# Designing a minibinder against YjbR

A glutamate on the YjbR protein of Corynebacterium sits where a tyrosine, a lysine and an arginine from a designed binder converge. It belongs to an acidic helical surface bordered by small hydrophobic patches. The binder is a helical minibinder of 94 residues.

Target: MATIPLRFSHSDPLLVRVRELALQLPGAQEKVSVGFPAFYTRKVFAWYGMAVKDAAGVWQHPPSVSLLLPREERQAVLAMPDSFVPGYIGPRGWVGLRLTDDTDWVEVGELIEESFRTTASKKLVRMLESGDFGEQ

Starting binder: MDDYELMMALIERYARENGGAEARRRAYVARKKARRLGYELIFAVLAGESPEVVEEKVRKLEEYAREVGEPFLRVLVSSILRRAERYARMVAAQ

Predicted structure:
Amino acid sequence: MATIPLRFSHSDPLLVRVRELALQLPGAQEKVSVGFPAFYTRKVFAWYGMAVKDAAGVWQHPPSVSLLLPREERQAVLAMPDSFVPGYIGPRGWVGLRLTDDTDWVEVGELIEESFRTTASKKLVRMLESGDFGEQ
Amino acid sequence: MDDYELMMALIERYARENGGAEARRRAYVARKKARRLGYELIFAVLAGESPEVVEEKVRKLEEYAREVGEPFLRVLVSSILRRAERYARMVAAQ
């Protein structure tokens, strides 16, 4: 099976910020999937660089984070201009947020935490709440 | 350190001084409600609602901030609400 090449730079400052926010969460790990980073515990809670169609209908991989959110919060986020519905995973409750130099990282960090709370085990959520993350 | 990491560090300090897990949960609940109210304001603006409806959403945000009793939690909530108001103004100018 051919190895999918990396389609991102580890020095991408937007990726670095997403990575920092994701990996501070209890039990969070990083993998490369389909050439892009994904952050997970037992389940992925954040994807970086998910595909989205541009205005010409061409698939692109802009700087972005895709998150799994409760239905009400997903609907709220989708009203925002920087949001998008990722292909493939969008119908499963995922929402994408484009990232730029003007990104509100407090909001993005809040939403990453919410995706973690949606996907992670009760044990890991309790660790987050107790502040005792333990060794992974 | 970005602004989110600073906020979380401050929450951790607050938690150590105010009851650990219960304090972290109070901070999370307060932030989540503030975020939801912020989205309601942003929705009203994007939907083109009347100034009266938009003003009512602003009043709900301000009321929640006053209802939060603990000073640190009020600072967190107010920061979230100010960001939502700033974003709503930006959207309204488009």

That glutamate is target E114. Every structure and every change in binding described here comes from computation, not measurement. Each trial mutates the template, meaning the best design so far, and mutations carry forward only when their variant becomes the template.

## 1. D3Q/Y28N

What follows from D3Q/Y28N, when binder D3 only grazes target V106, while Y28 hydrogen-bonds to target E114 and rests against R117? The pair is predicted to be severely damaging, and no reliable bound arrangement emerges. Asparagine may be too short to replace tyrosine, although D3Q could contribute.

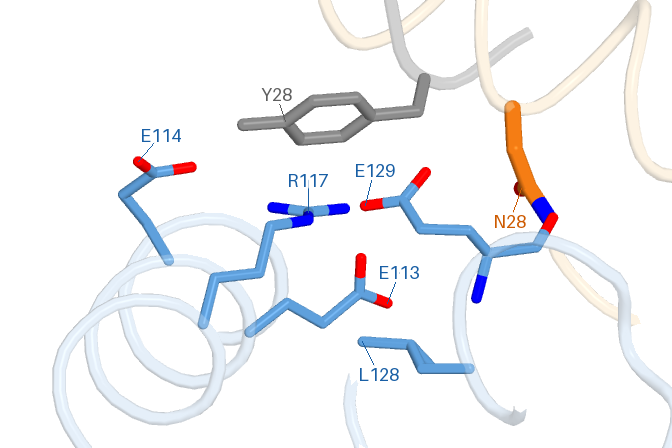
Y28N near target E114 and R117, with the old side chain gray, the new one orange and target residues blue. The close-ups each come from a single predicted structure, whose polar contacts are dashed; the text follows the consensus of the predictions, so the two can differ.

## 2. F43M/R83F

Binder F43 lies against target A79, and binder R83 pairs with target D104 while touching V106. How does F43M/R83F fare? It is a far poorer predicted binder, with no dependable placement. Phenylalanine cannot form arginine's salt bridge, which is one plausible cost.

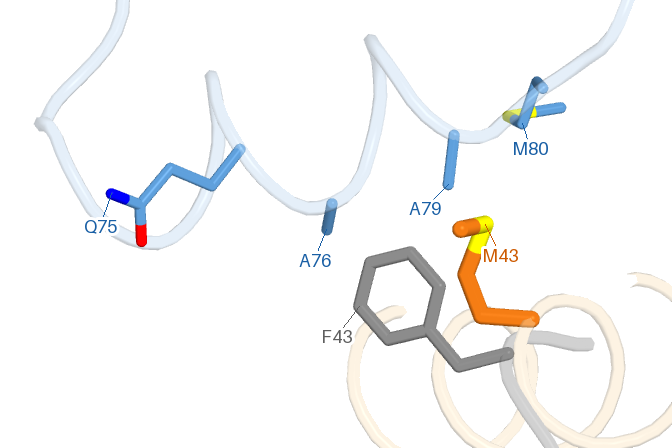
F43M overlaid on the earlier pose, near target A76, A79 and M80.

## 3. R31K/R83Q

What if the replacements stay polar, as in R31K/R83Q, where binder R31 bridges to target E110 and E113, and R83 to target D104? These mutations are predicted to destabilize the complex greatly, leaving its geometry uncertain. Lysine offers fewer hydrogen bonds than arginine and glutamine has no charge, so either might weaken the pairing with carboxylates.

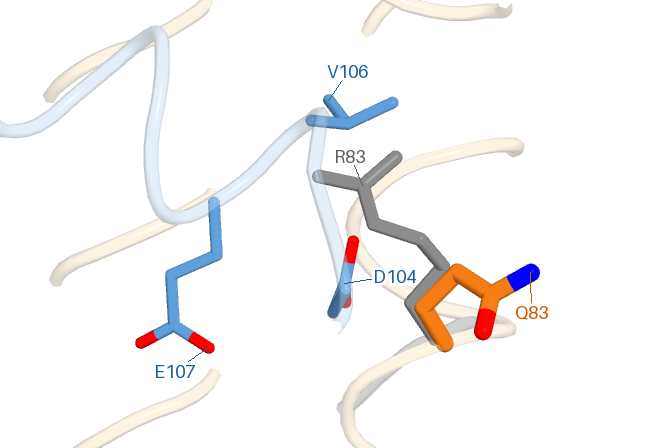
R83Q overlaid on the earlier pose, near target D104, V106 and E107.

## 4. E5Y/R83L

E5Y/R83L removes a binder acid close to target E20, along with the arginine that meets target D104 and V106. Where does the balance fall? The variant is predicted to bind much more weakly and cannot be placed reliably. Losing the salt bridge may outweigh any relief from repulsion.

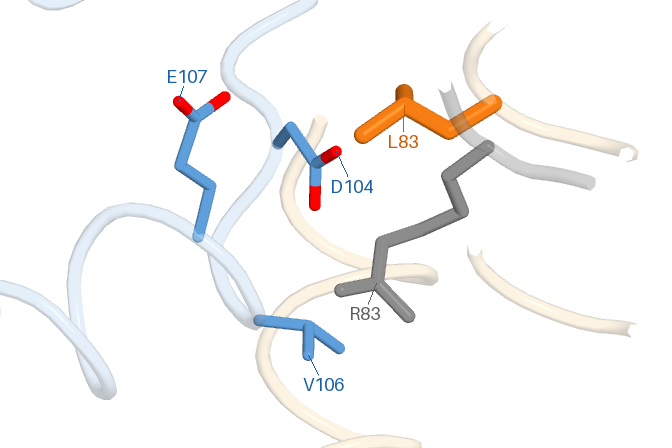
R83L superimposed on the earlier pose, beside target D104, V106 and E107.

## 5. K32R/R83W

What do the larger side chains of K32R/R83W do, where binder K32 pairs with target E114 and R83 with target D104? The predicted damage is large, and no clear pose results. Position 32 keeps its charge, so suspicion falls on R83W, though R83 has never been changed alone.

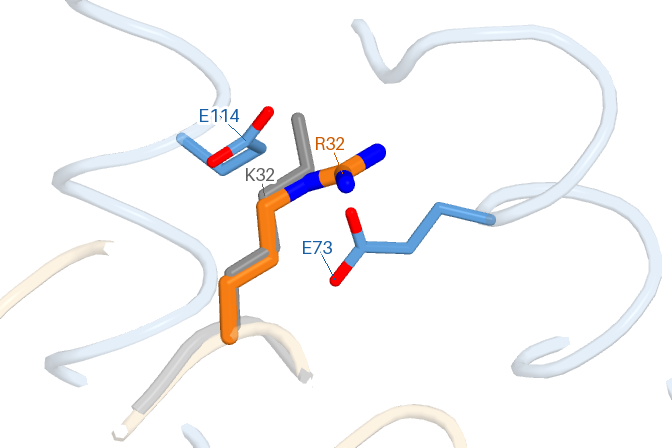
K32R overlaid on the earlier pose, near target E73 and E114.

## 6. D3I/R35K

Binder R35 forms salt bridges with target E73, E110 and E114, while D3 brushes target V106. How does D3I/R35K compare? It is a poorer predicted binder, with an uncertain pose. Lysine keeps the charge but probably cannot span the glutamates as arginine's broad guanidinium group does; D3I may also matter.

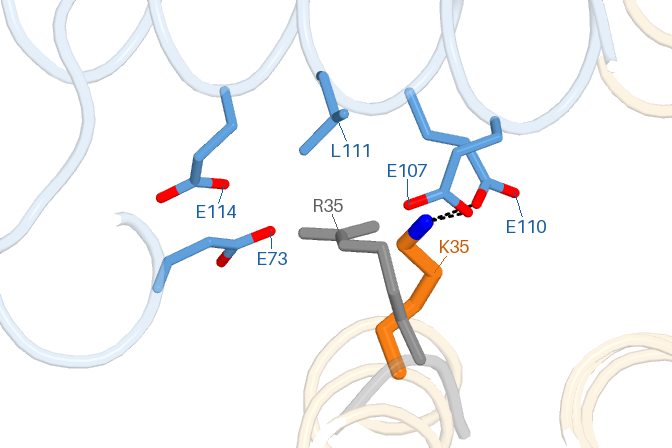
R35K among target E73, E110 and E114.

## 7. R13E

What does R13E do at a position in the binder's first helix that has no steady target contact? It is predicted to be highly damaging, and no convincing complex forms. The contacts do not explain this, though the charge reversal might disturb the binder's own fold.

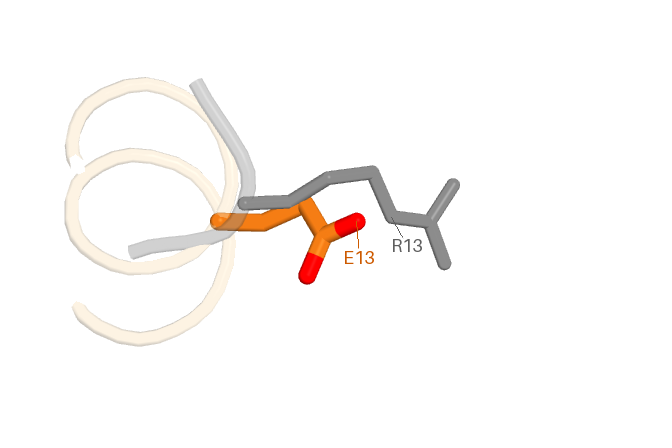
R13E overlaid on the earlier pose, with no target residue close enough to draw.

## 8. Y28D

How does Y28D affect the binder's contact with target E114 and R117? Predicted binding is far weaker, with no trustworthy pose. Aspartate brings negative charge toward glutamates, but the neutral asparagine of trial 1 also accompanied a loss, so the missing ring and reach are the likelier common cause.

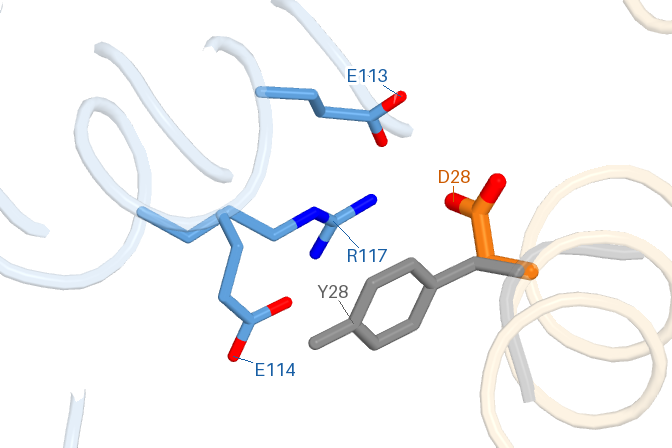
Y28D superimposed on the earlier pose, near target E113, E114 and R117.

## 9. D2L

What about D2L, at a binder loop position with no lasting target contact? It is predicted to be tolerated, with essentially no change, and the template stays. The leucine skims target V106, probably too lightly to matter, while binder L46 loses its contact with target A79.

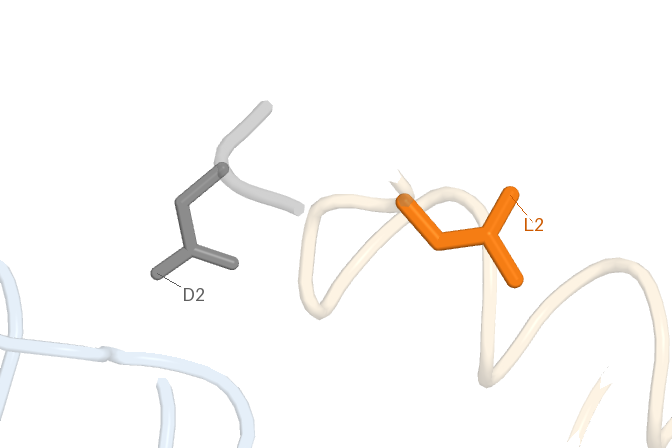
D2L with the old binder laid onto the new pose and no target residue close enough to draw.

## 10. F43L/G69E

Binder F43 touches target A79, whereas G69 sits in a binder loop without a steady partner on the target. What comes of F43L/G69E? The pair is predicted to be advantageous and enters the template. L43 now rests on target A76, and E69 makes no steady contact. Leucine may fit this alanine patch better, but the two effects cannot be separated.

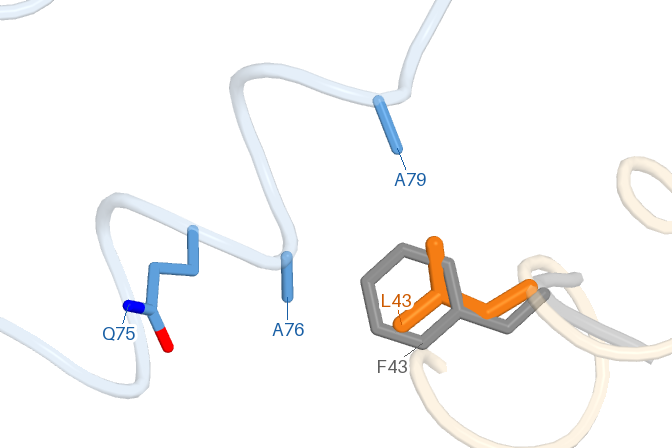
F43L beside target Q75, A76 and A79.

## 11. Y4N

In this template, binder Y4 lies against target L21, V106 and G109 and hydrogen-bonds to Q24. What is the effect of Y4N? It is predicted to destabilize the complex severely, leaving no well-defined pose. A small amide presumably cannot cover this hydrophobic patch as an aromatic ring does.

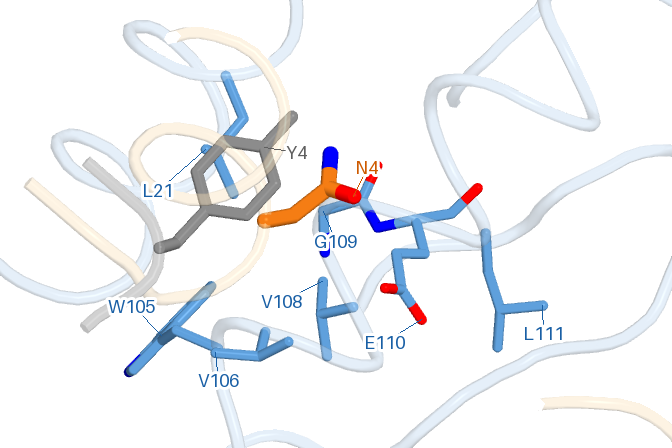
Y4N overlaid on the earlier pose, near target L21, V106 and G109.

## 12. D2I/R31A/R35E

Binder D2 now grazes target R17, R31 pairs with target E113, and R35 with target E73, E110 and E114. How does D2I/R31A/R35E fare? It is a much poorer predicted binder, without a reliable placement. An acid among glutamates probably repels them, and R31A removes another favorable charge, though the individual costs are unknown.

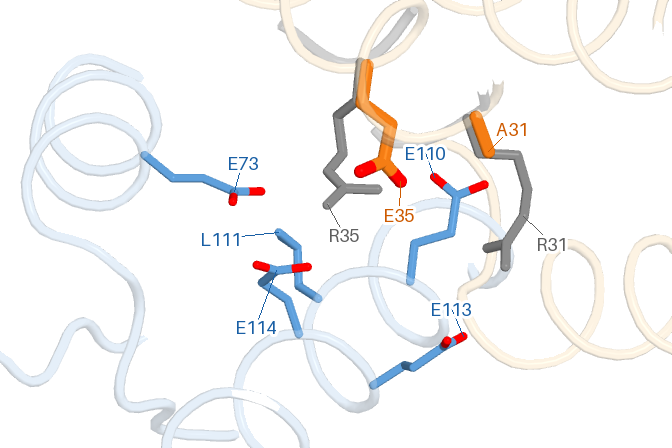
R35E and R31A overlaid on the earlier pose, near target E73, E110, E113 and E114.

## 13. D3E/R35A

What if binder position 35, facing those same glutamates, turns neutral while D3, at the edge of target V106, lengthens in D3E/R35A? The variant is predicted to bind far more weakly, and its pose is unresolved. Losing the arginine may be costly even without an acid in its place.

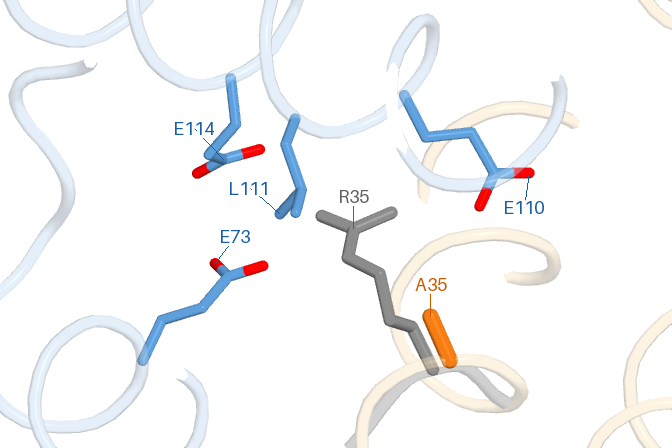
R35A superimposed on the earlier pose, near target E73, E110 and E114.

## 14. A9R/L43F

Binder A9 has no steady target contact, and L43 rests on target A76. What happens with A9R/L43F? The pair is predicted to be damaging. F43 returns to target A79, while R9 finds no regular partner. Together with trial 10 this suggests a preference for leucine, although each comparison includes a second mutation.

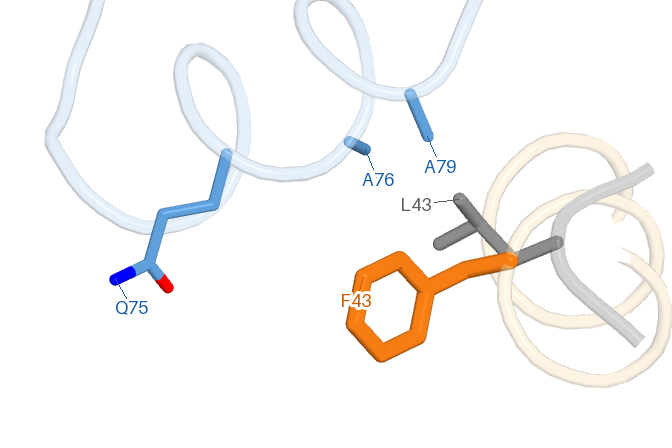
L43F beside target Q75, A76 and A79.

## 15. R24L

Binder R24 lies along target E129 and hydrogen-bonds to the backbone of E129 and S130. What does R24L change? Predicted binding becomes much weaker, and no dependable arrangement remains. Leucine's side chain cannot donate hydrogen bonds, so this end of the interface probably loses an anchor.

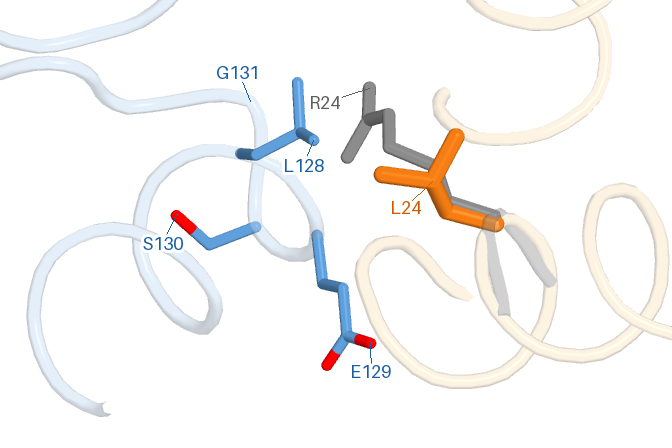
R24L overlaid on the earlier pose, near target E129, S130 and G131.

## 16. K32I/R35F

How do hydrophobic residues fare in K32I/R35F, where binder K32 pairs with target E114, and R35 with target E73, E110 and E114? They are predicted to destabilize the complex sharply, and the binder has no settled position. The likely cost is covering carboxylates without offering them a countercharge.

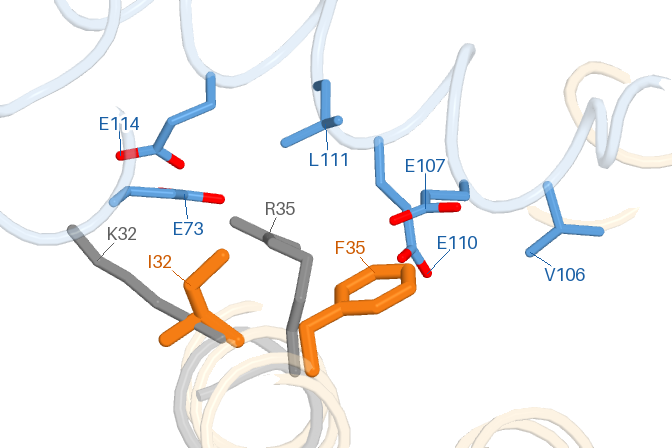
R35F and K32I overlaid on the earlier pose, near target E73, E110 and E114.

## 17. N18H

What does N18H do in the binder's first helix, where N18 makes no steady target contact? It is predicted to be strongly advantageous and joins the template. H18 has no steady contact either, but binder R24 gains packing against target G131, and binder Y39 a hydrogen bond to target E73. The effect seems indirect, perhaps through a shift in how the helices sit.

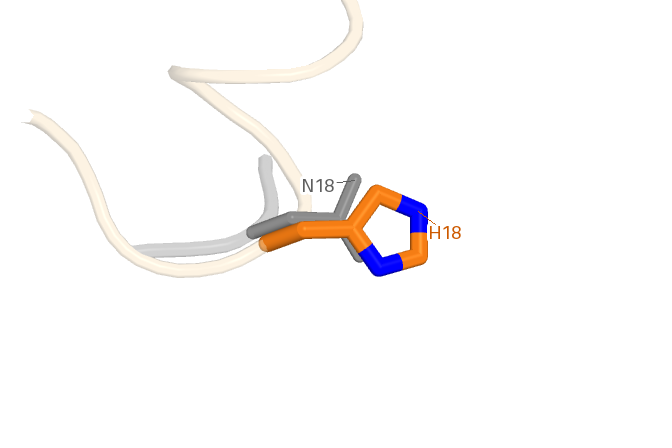
N18H, with no target residue near enough to be drawn.

## 18. I11Y/R36E/V68Q

Binder I11 and V68 lack steady target contacts, and R36 only brushes target E72. What follows from I11Y/R36E/V68Q? The variant is predicted to bind far more tightly and becomes the template. None of the new side chains contacts the target steadily. Elsewhere, binder L46 gains contact with target P81, L76 with target E110, and S79 hydrogen-bonds to target D104, while binder M7 leaves target V106 and E110, and L43 leaves target A76. The helices may have resettled, but no single mutation can take the credit.

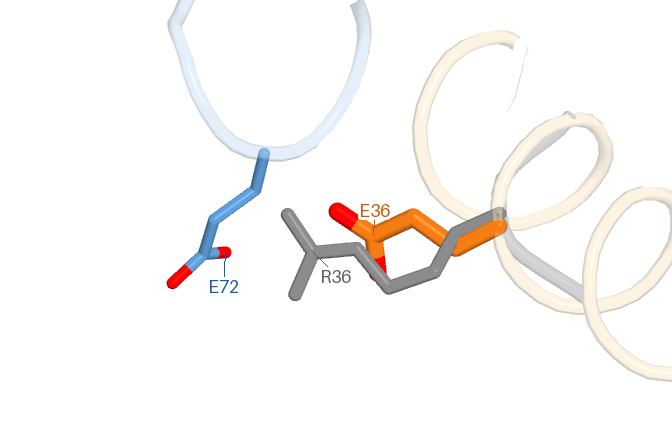
R36E near target E72.

## 19. E5Q/R35A/R86Q

Here binder E5 grazes target R17, R35 still bridges target E73, E110 and E114, and binder R86 has no steady contact. How does this template respond to E5Q/R35A/R86Q? The result is a far poorer predicted binder. A35 scarcely reaches E110, and neither glutamine holds a target contact. Binder Y28 trades target E114 for contacts with R117, L128 and E129, while binder R24 loses its packing on E129. Removal of the central salt bridges is the likeliest cause.

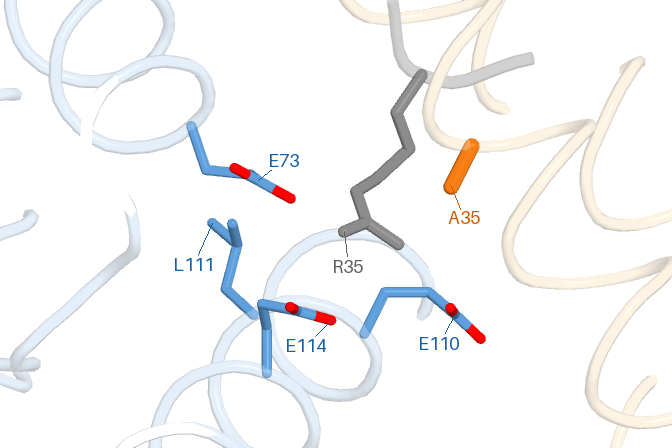
R35A among target E73, E110 and E114.

## What this target wants from a binder

The best design is the template from trial 18, a far better predicted binder than the start, carrying I11Y/N18H/R36E/F43L/V68Q/G69E.

Final binder: MDDYELMMALYERYAREHGGAEARRRAYVARKKARELGYELILAVLAGESPEVVEEKVRKLEEYAREQEEPFLRVLVSSILRRAERYARMVAAQ

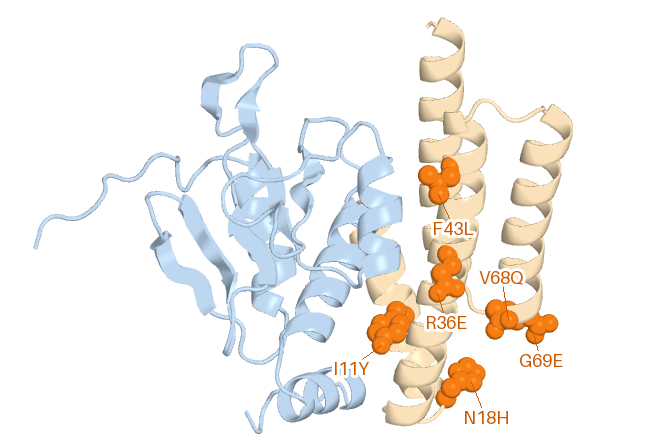
The final complex, with the target pale blue, the binder pale orange and side chains that differ from the start as orange spheres.

The predictions favor arginines facing the target's acids: binder R35 at target E73, E110 and E114, R31 at target E110 and E113, and R83 at target D104 and E107. Every variant replacing one is predicted to bind more weakly, even with lysine, although each also carries other mutations.

Single mutations support tyrosine at binder position 4, over target L21 and V106, tyrosine at 28, against target E114 and R117, and arginine at 24, beside target E129 and S130. In the final model, binder Y39 covers target A76 and V77, while binder I42, L46, Y87 and M90 supply hydrophobic surface around target M80 and P81.

Away from the interface, the predictions favor histidine over asparagine at binder position 18 and arginine over glutamate at 13, so positions without contacts also deserve attention. At the interface, they argue against shortening the tyrosines at 4 and 28, and against exchanging the contacting arginines for small, hydrophobic or acidic side chains.